# A nanobody against transcription elongation factor 1 homolog

The target, transcription elongation factor 1 homolog from Ecdysozoa: MGRRKSKRKGAPRKKNIQPLPILFDCPFCNHKQSCEAKLDKAKKIGRITCTVCQEFFQTHINYLTEAIDVFNDWIDACEEEN

The starting nanobody: QVQLVESGGGPVEAGGSLRLSCAASGRTSSIIAMAWFRQAPGKEREFLSVLWWDFGDTSIADSVKGRFTMSRDPAKITVYLQMNGLKPEDTAVYYCAAIRTGLGTSAEKPGAYDDWGQGTQVTVSS

This is the structural model for those sequences.
Amino acid sequence: MGRRKSKRKGAPRKKNIQPLPILFDCPFCNHKQSCEAKLDKAKKIGRITCTVCQEFFQTHINYLTEAIDVFNDWIDACEEEN
Amino acid sequence: QVQLVESGGGPVEAGGSLRLSCAASGRTSSIIAMAWFRQAPGKEREFLSVLWWDFGDTSIADSVKGRFTMSRDPAKITVYLQMNGLKPEDTAVYYCAAIRTGLGTSAEKPGAYDDWGQGTQVTVSS
């Protein structure tokens, strides 16, 4: 057995292809589309991190929360600190 | 407030291994991430590894990748640093740190961390 199994079992057959990630411009370093939010709705936790400057924000979420909401909460938290 | 207590340090011969532990107590439900840093005499604290508690992902500094591994025991609210292939250059005080504030700077920088342990000495002899 010299070949490992394919990670995709051949070709995708599903209509349910993962959408492109929703990315945001970083408010700290101004890089475009460098921030991605991760949401775990089962644990009710959201985290957004800039892949360039590594600034981060983590907050509680609910089942209605979307990536844009985590980003906006990040911006609001930064403004409260100022 | 979170209290962090490191253990497992000590003398070790070059090429040897050590496993450091860091037990957290206090308001541990507020912990977002835990990390290991080290500081050799006359040098700045160096980031080694971070574990994001609720997401379970880790990252590790390139300088120790392949030799050091971070892990956790969630039941004990404890993180570990497994150190293999130790060199005299690894001699330092090793610190555990925690992030509790959801707004921070880079997790690779000491300034992101709200709580610090007292450190445990690792001394690697040639």

The site consists mainly of target strands and loops between Lys38 and Gln58, plus a helix carrying Ala77, Cys78 and Glu81. The nanobody's CDR2 faces the basic patch around target Lys38 and Arg47, while CDR3 follows the strand from Gln54 to Gln58 and reaches the helix. Numbering runs sequentially along each chain, not by an antibody scheme.

All structures here, and all judgments of whether a change helps, harms or preserves binding, are computed rather than measured. Each variant is made from, and compared with, the best design so far, called the parent sequence.

## CDR2 and CDR1

The first variant changes Phe55 to Glu and Asp57 to Glu in CDR2, and Thr101 to Ile in CDR3. Predicted affinity decreases. In the parent, Phe55 lies against target Lys38, Ile45, Gly46 and Arg47, Asp57 forms salt bridges with Lys38 and Arg47, and Thr101 grazes Phe56. The variant cannot be placed reliably, so loss of the aromatic packing is only one possible cause.

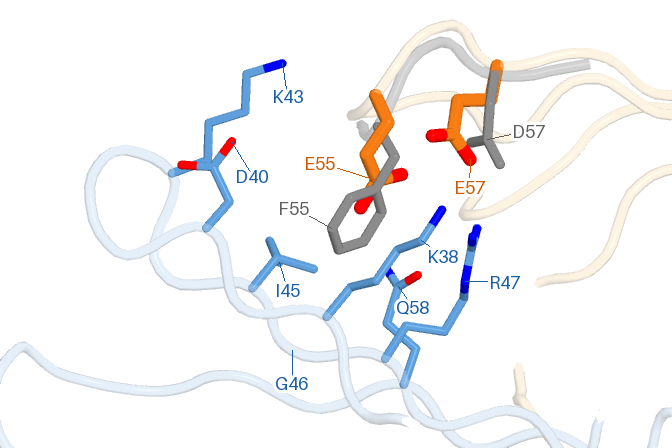
Phe55 to Glu and Asp57 to Glu, overlaid on the parent's pose near target Lys38, Ile45 and Arg47, with old side chains gray, new ones orange and target residues blue. Throughout, dashed lines are the polar contacts of just the one model drawn; the discussion ignores those that don't recur across predictions.

Changing Ile32 to Phe in CDR1 is computed to be unfavorable. The isoleucine rests on target Gln58. A ring may be too bulky there, but the variant's position is too uncertain to tell.

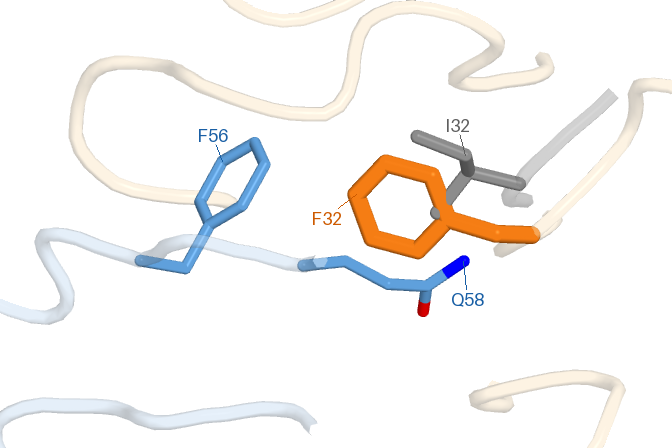
Ile32 to Phe near target Phe56 and Gln58.

## CDR3 beside target Gln54 and Glu55

With Glu108 to Ala in CDR3, predicted affinity increases, and the change is carried forward. The glutamate has no stable partner, whereas alanine sits against target Gln54. Nanobody Ser106 gains a hydrogen bond to the Cys53 backbone, Ala107 a backbone bond with Gln54, and Asp54 a salt bridge with Lys43, although Gly104 loses its backbone bond with Phe56. Removing an unpaired charge may let the loop settle against this end of the strand.

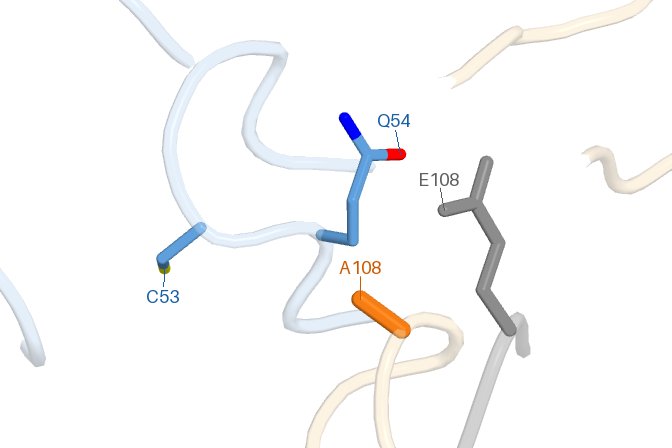
Glu108 to Ala beside target Cys53 and Gln54.

Thr105 to Ile, in the same loop, is expected to give a weaker binder. Both side chains only brush target Glu55 and Phe56, while nanobody Phe55 trades contact with Gly46 for Asp40. The isoleucine probably adds hydrophobic surface without burying it.

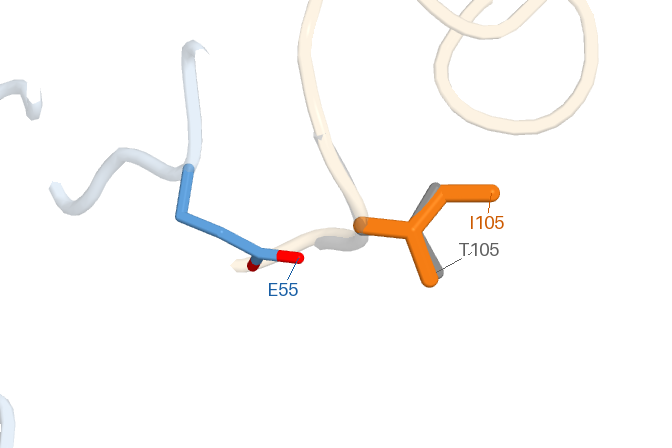
Thr105 to Ile near target Glu55.

Thr105 to Asp is computed to be favorable and joins the parent sequence. Contact with target Glu55 and Phe56 stays marginal and does not explain the gain, especially as Glu55 is also acidic. Aspartate may suit the loop's conformation or its exposure to water.

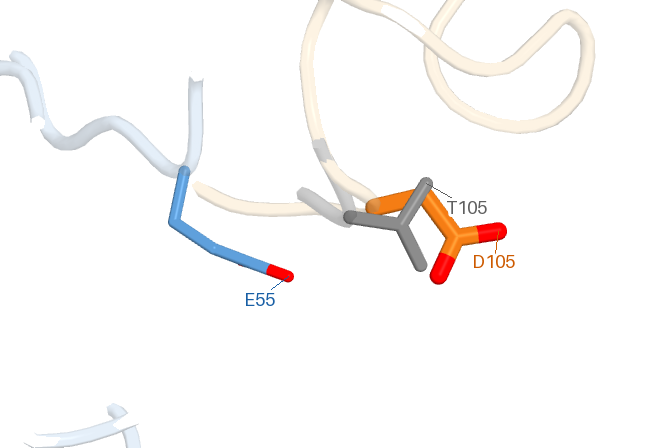
Thr105 to Asp near target Glu55.

## The strand surface and the helix

Phe55 to Met in CDR2 is combined with Ile99 to Arg and Gly102 to Ala in CDR3, and predicted affinity decreases sharply. Methionine keeps target Ile45 and Arg47 and reaches Asp40, but gives up Lys38, Leu39 and Gly46. Arg99 meets target Phe56 as isoleucine does, while Ala102 loses glycine's backbone hydrogen bond with Gln58. Other contacts rearrange too, with nanobody Ile32 leaving Gln58, and no single change can be blamed.

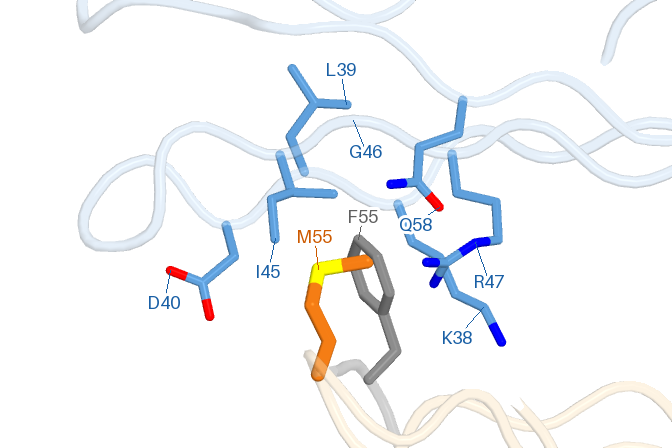
Phe55 to Met among target Lys38, Asp40, Ile45 and Arg47.

Leu103 to Ser in CDR3 is expected to give a much weaker binder. Leucine spans target Phe57 on the strand and Ala77 and Glu81 on the helix. Serine reaches only Phe57, presumably leaving the space between strand and helix unfilled.

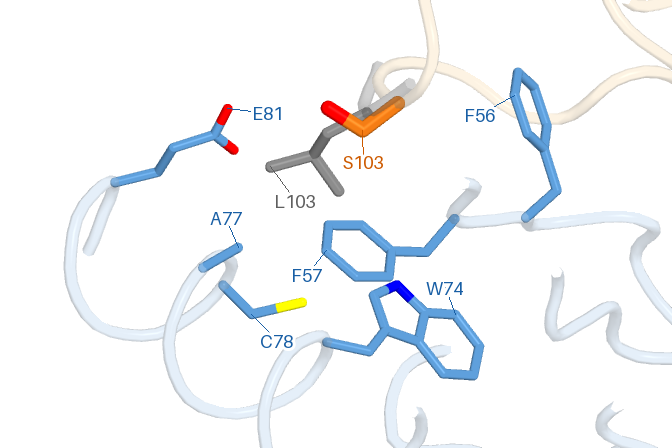
Leu103 to Ser near target Phe57, Ala77 and Glu81.

Leu103 to Tyr is computed to be strongly unfavorable. Tyrosine keeps leucine's partners, adds target Trp74 and Cys78, and hydrogen bonds to Glu81, so the contacts alone would suggest a gain. Taken with serine, this points to a recess that suits a medium aliphatic side chain, where a rigid ring may cause strain.

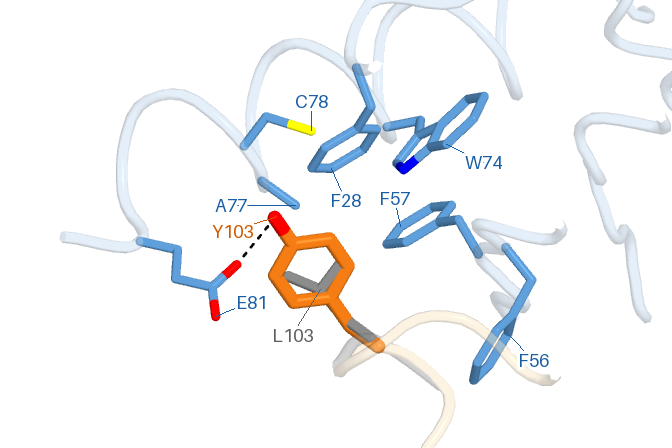
Leu103 to Tyr near target Phe57, Trp74, Cys78 and Glu81.

## Both ends of the Gln54 to Gln58 strand

Ser59 to Trp in CDR2 comes with Thr101 to Lys and Gly102 to Pro in CDR3. Predicted affinity increases, and all three are kept. Serine's hydrogen bond to target Gln54 gives way to tryptophan lying against that residue and bonding to the Thr51 backbone. Pro102 retains the backbone bond with target Gln58, adds packing there and may stiffen the loop. Lys101, like threonine, hardly meets Phe56. The new contacts involve positions 59 and 102, but the contributions cannot be separated.

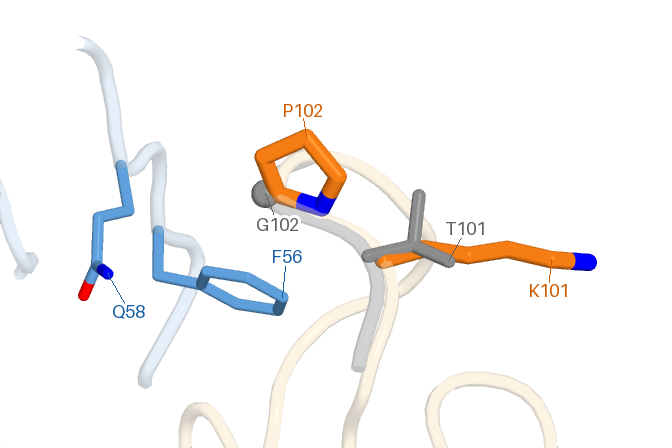
Gly102 to Pro and Thr101 to Lys near target Phe56 and Gln58.

Ala108 to Pro in CDR3 is computed to be unfavorable. Proline still touches target Gln54, but the hydrogen bonds from nanobody Trp59 to Thr51 and Ser106 to Cys53 disappear, as does Ala107's contact with Phe56. Its constrained backbone may displace these neighbors.

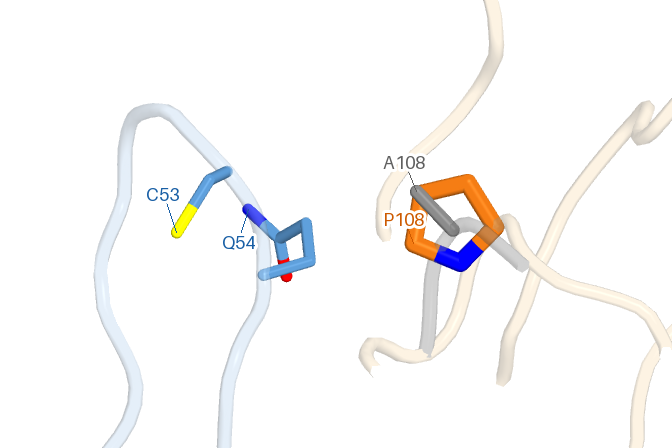
Ala108 to Pro beside target Cys53 and Gln54.

A variant with Asp57 to Ser in CDR2, plus Asp105 to Gly and Ala107 to Pro in CDR3, is expected to be a far weaker binder. Ser57 offers a hydrogen bond to target Arg47 in place of salt bridges with Lys38 and Arg47. Pro107, which has no amide hydrogen, touches target Gln54 but loses the backbone bond to it and the contact with Phe56. Gly105 stays peripheral, and nanobody Trp59 loses its bond to Thr51. Any of the changes could contribute.

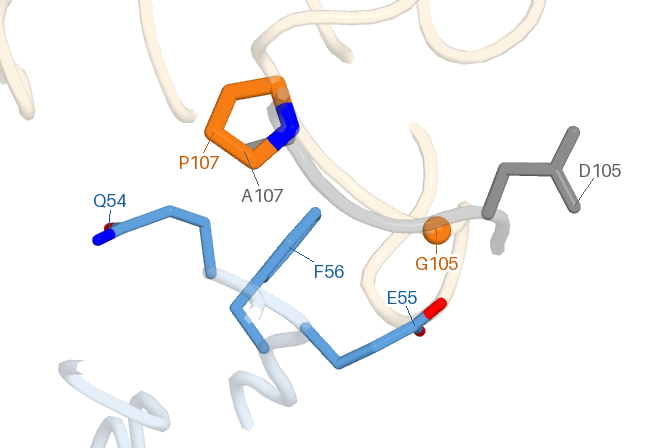
Ala107 to Pro and Asp105 to Gly along target Gln54, Glu55 and Phe56.

## The CDR2 aromatics and the CDR3 flank

Trp52 to Asn and Phe55 to Tyr in CDR2, together with Leu103 to Asn in CDR3, greatly decrease predicted affinity. In the parent, Trp52 covers target Arg47 and Phe56, Phe55 lies beside Ile45, and Leu103 reaches the helix. No dependable model of this complex emerges, though replacing two hydrophobic side chains with small amides is a plausible cause.

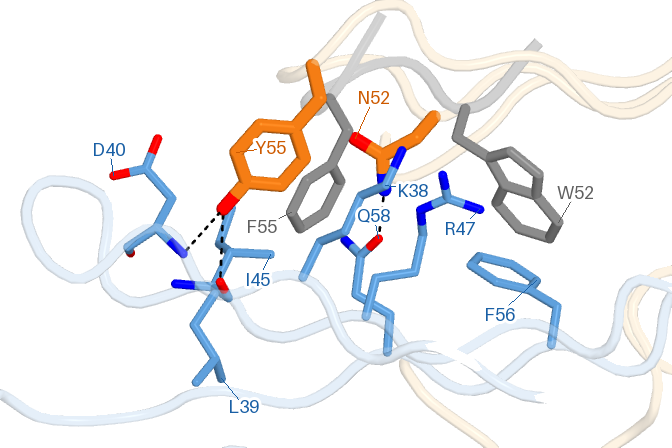
Phe55 to Tyr and Trp52 to Asn near target Lys38, Arg47 and Phe56.

Ala108 to His in CDR3 is computed to be strongly unfavorable. Contact with target Gln54 persists and nanobody Gly104 regains its bond with Phe56, but Trp59 loses its bond to Thr51, and Pro102 and Ser106 lose packing on Gln58 and Glu55 respectively. The polar ring seems to shift how the loop sits.

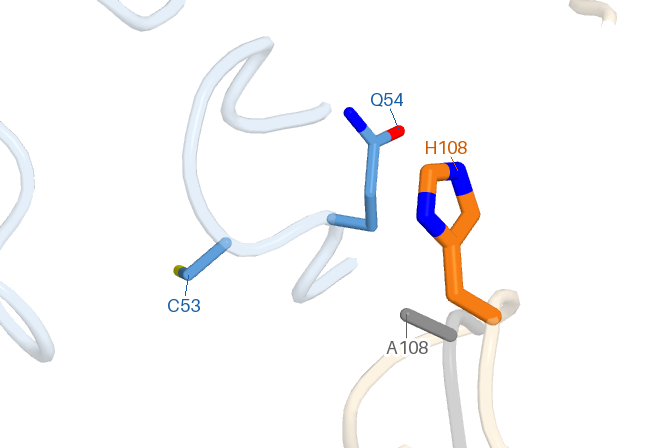
Ala108 to His beside target Cys53 and Gln54.

With Asp105 to Ile, predicted affinity decreases steeply. Isoleucine skims target Gln54 as well as Glu55 and Phe56, and nanobody Ser106 loses contact with Glu55. These small differences hardly explain so large an effect, but isoleucine now trails two polar residues here.

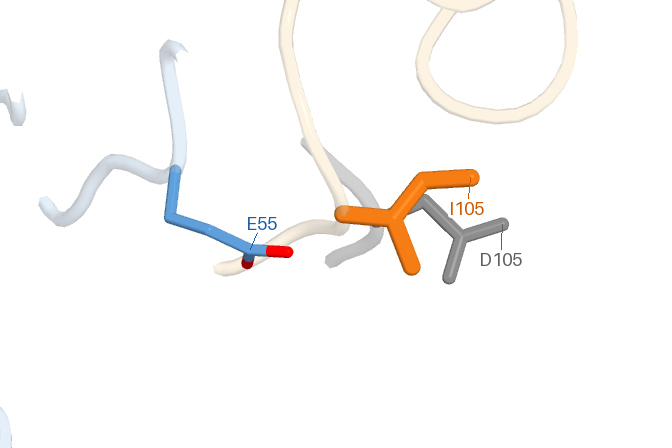
Asp105 to Ile near target Glu55.

Combining Phe55 to His in CDR2 with Ser106 to Ala and Ala108 to Ser in CDR3 is expected to give a much weaker binder. Of phenylalanine's target partners, histidine keeps only Lys38. Ala106 touches target Gln54 and Glu55 but lacks the hydroxyl that bonds to Cys53, while Ser108 stays on Gln54. Nanobody Trp59 again loses its bond to Thr51. The cost may be shared among the changes.

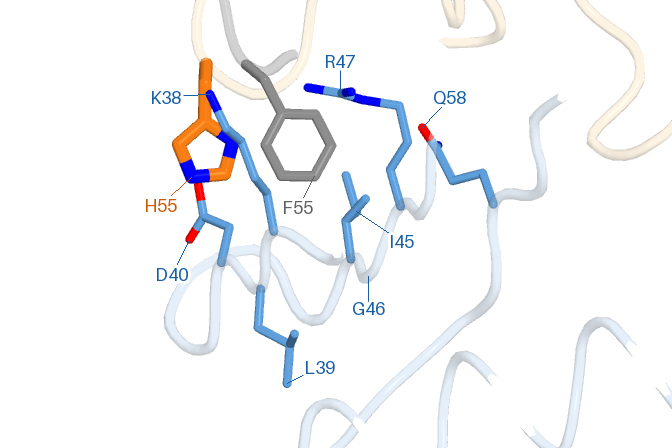
Phe55 to His near target Lys38, Ile45 and Arg47.

Phe55 to Tyr on its own leaves predicted affinity about the same, and the parent sequence keeps Phe. The ring leaves target Ile45, Gly46 and Arg47 to lie along Lys38, Leu39 and Asp40, hydrogen bonding to the Leu39 backbone. This apparently even trade suggests that the asparagines account for the loss in the earlier variant containing Tyr55.

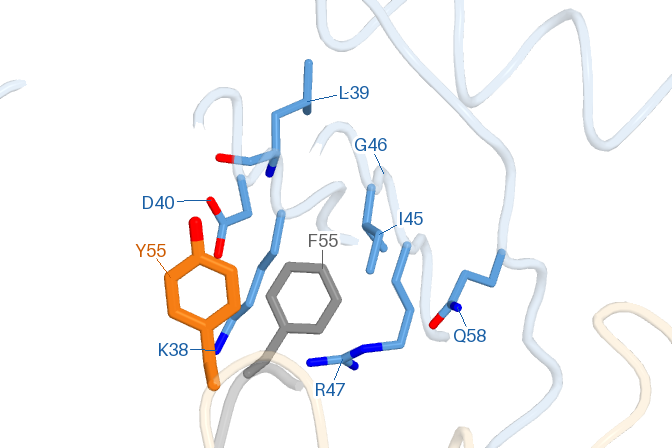
Phe55 to Tyr near target Lys38, Leu39, Asp40 and Ile45.

Ala108 to Leu in CDR3 is computed to be roughly neutral, so alanine stays. Leucine touches target Cys53 as well as Gln54, while nanobody Ala107 loses contact with Phe56. Size alone therefore seems not to be the difficulty with glutamate or histidine here.

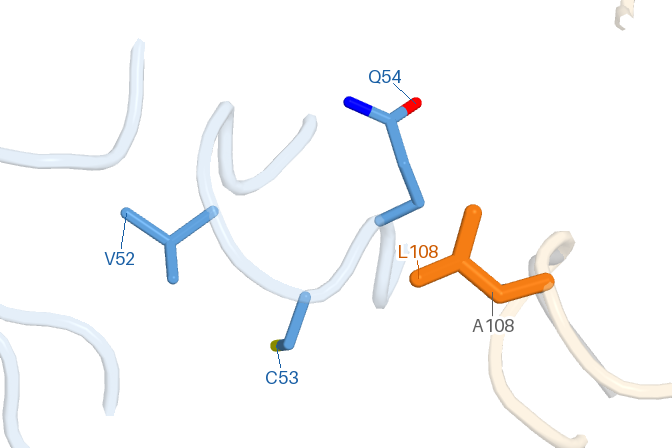
Ala108 to Leu beside target Val52, Cys53 and Gln54.

Changing Ser106 to Arg in CDR3 causes a large decrease in predicted affinity. Arginine lies along target Cys53, Gln54 and Glu55 without serine's hydrogen bond to the Cys53 backbone. Although nanobody Gly104 regains its backbone bond, Trp59 loses its bond to Thr51, and Pro102 and Ala107 lose packing. The long side chain probably disturbs a close fit.

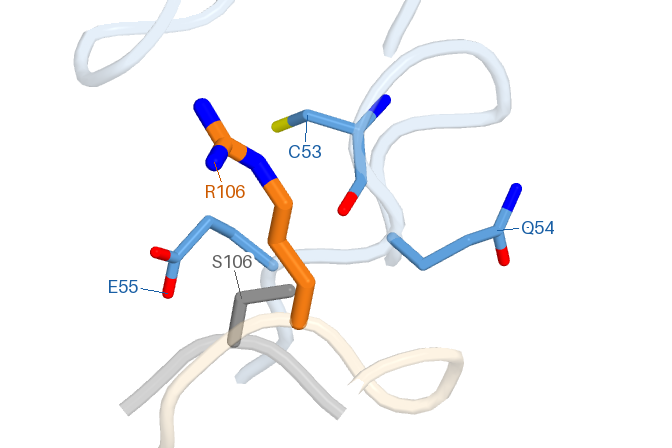
Ser106 to Arg along target Cys53, Gln54 and Glu55.

## The whole interface

The best design overall: QVQLVESGGGPVEAGGSLRLSCAASGRTSSIIAMAWFRQAPGKEREFLSVLWWDFGDTWIADSVKGRFTMSRDPAKITVYLQMNGLKPEDTAVYYCAAIRKPLGDSAAKPGAYDDWGQGTQVTVSS

It carries Ser59 to Trp, Thr101 to Lys, Gly102 to Pro, Thr105 to Asp and Glu108 to Ala. It is expected to be a much stronger binder than the starting nanobody, and its interface is modelled with confidence.

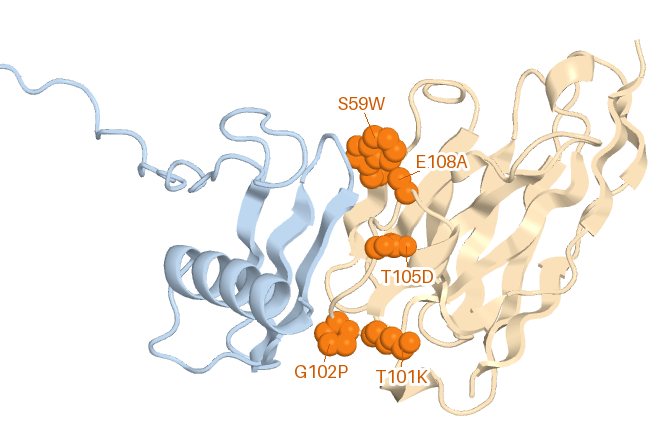
The final complex, with the target pale blue, the nanobody pale orange and side chains that differ from the start as orange spheres.

In CDR2, the predictions favor aromatic packing beside a complementary charge: Trp52 over target Arg47 and Phe56, Phe or Tyr at 55, and Asp57 paired with target Lys38 and Arg47. Trp59 adds a bond to the target backbone that many unfavorable variants lose. The evidence for positions 52, 57 and 59 comes only from combined changes.

In CDR3, they favor leucine at 103 between strand and helix, backbone bonds from 102 and 107 to target Gln58 and Gln54, and a small hydrogen-bonding serine at 106. Position 105 does best with a polar residue, particularly Asp, and 108 with aliphatic Ala or Leu.

The predictions argue against Phe at nanobody position 32, Ser or Tyr at 103, Ile at 105, Arg at 106, and Glu, Pro or His at 108. On this target, extra contacts from a larger side chain appear to matter less than keeping CDR3 closely seated along the strand.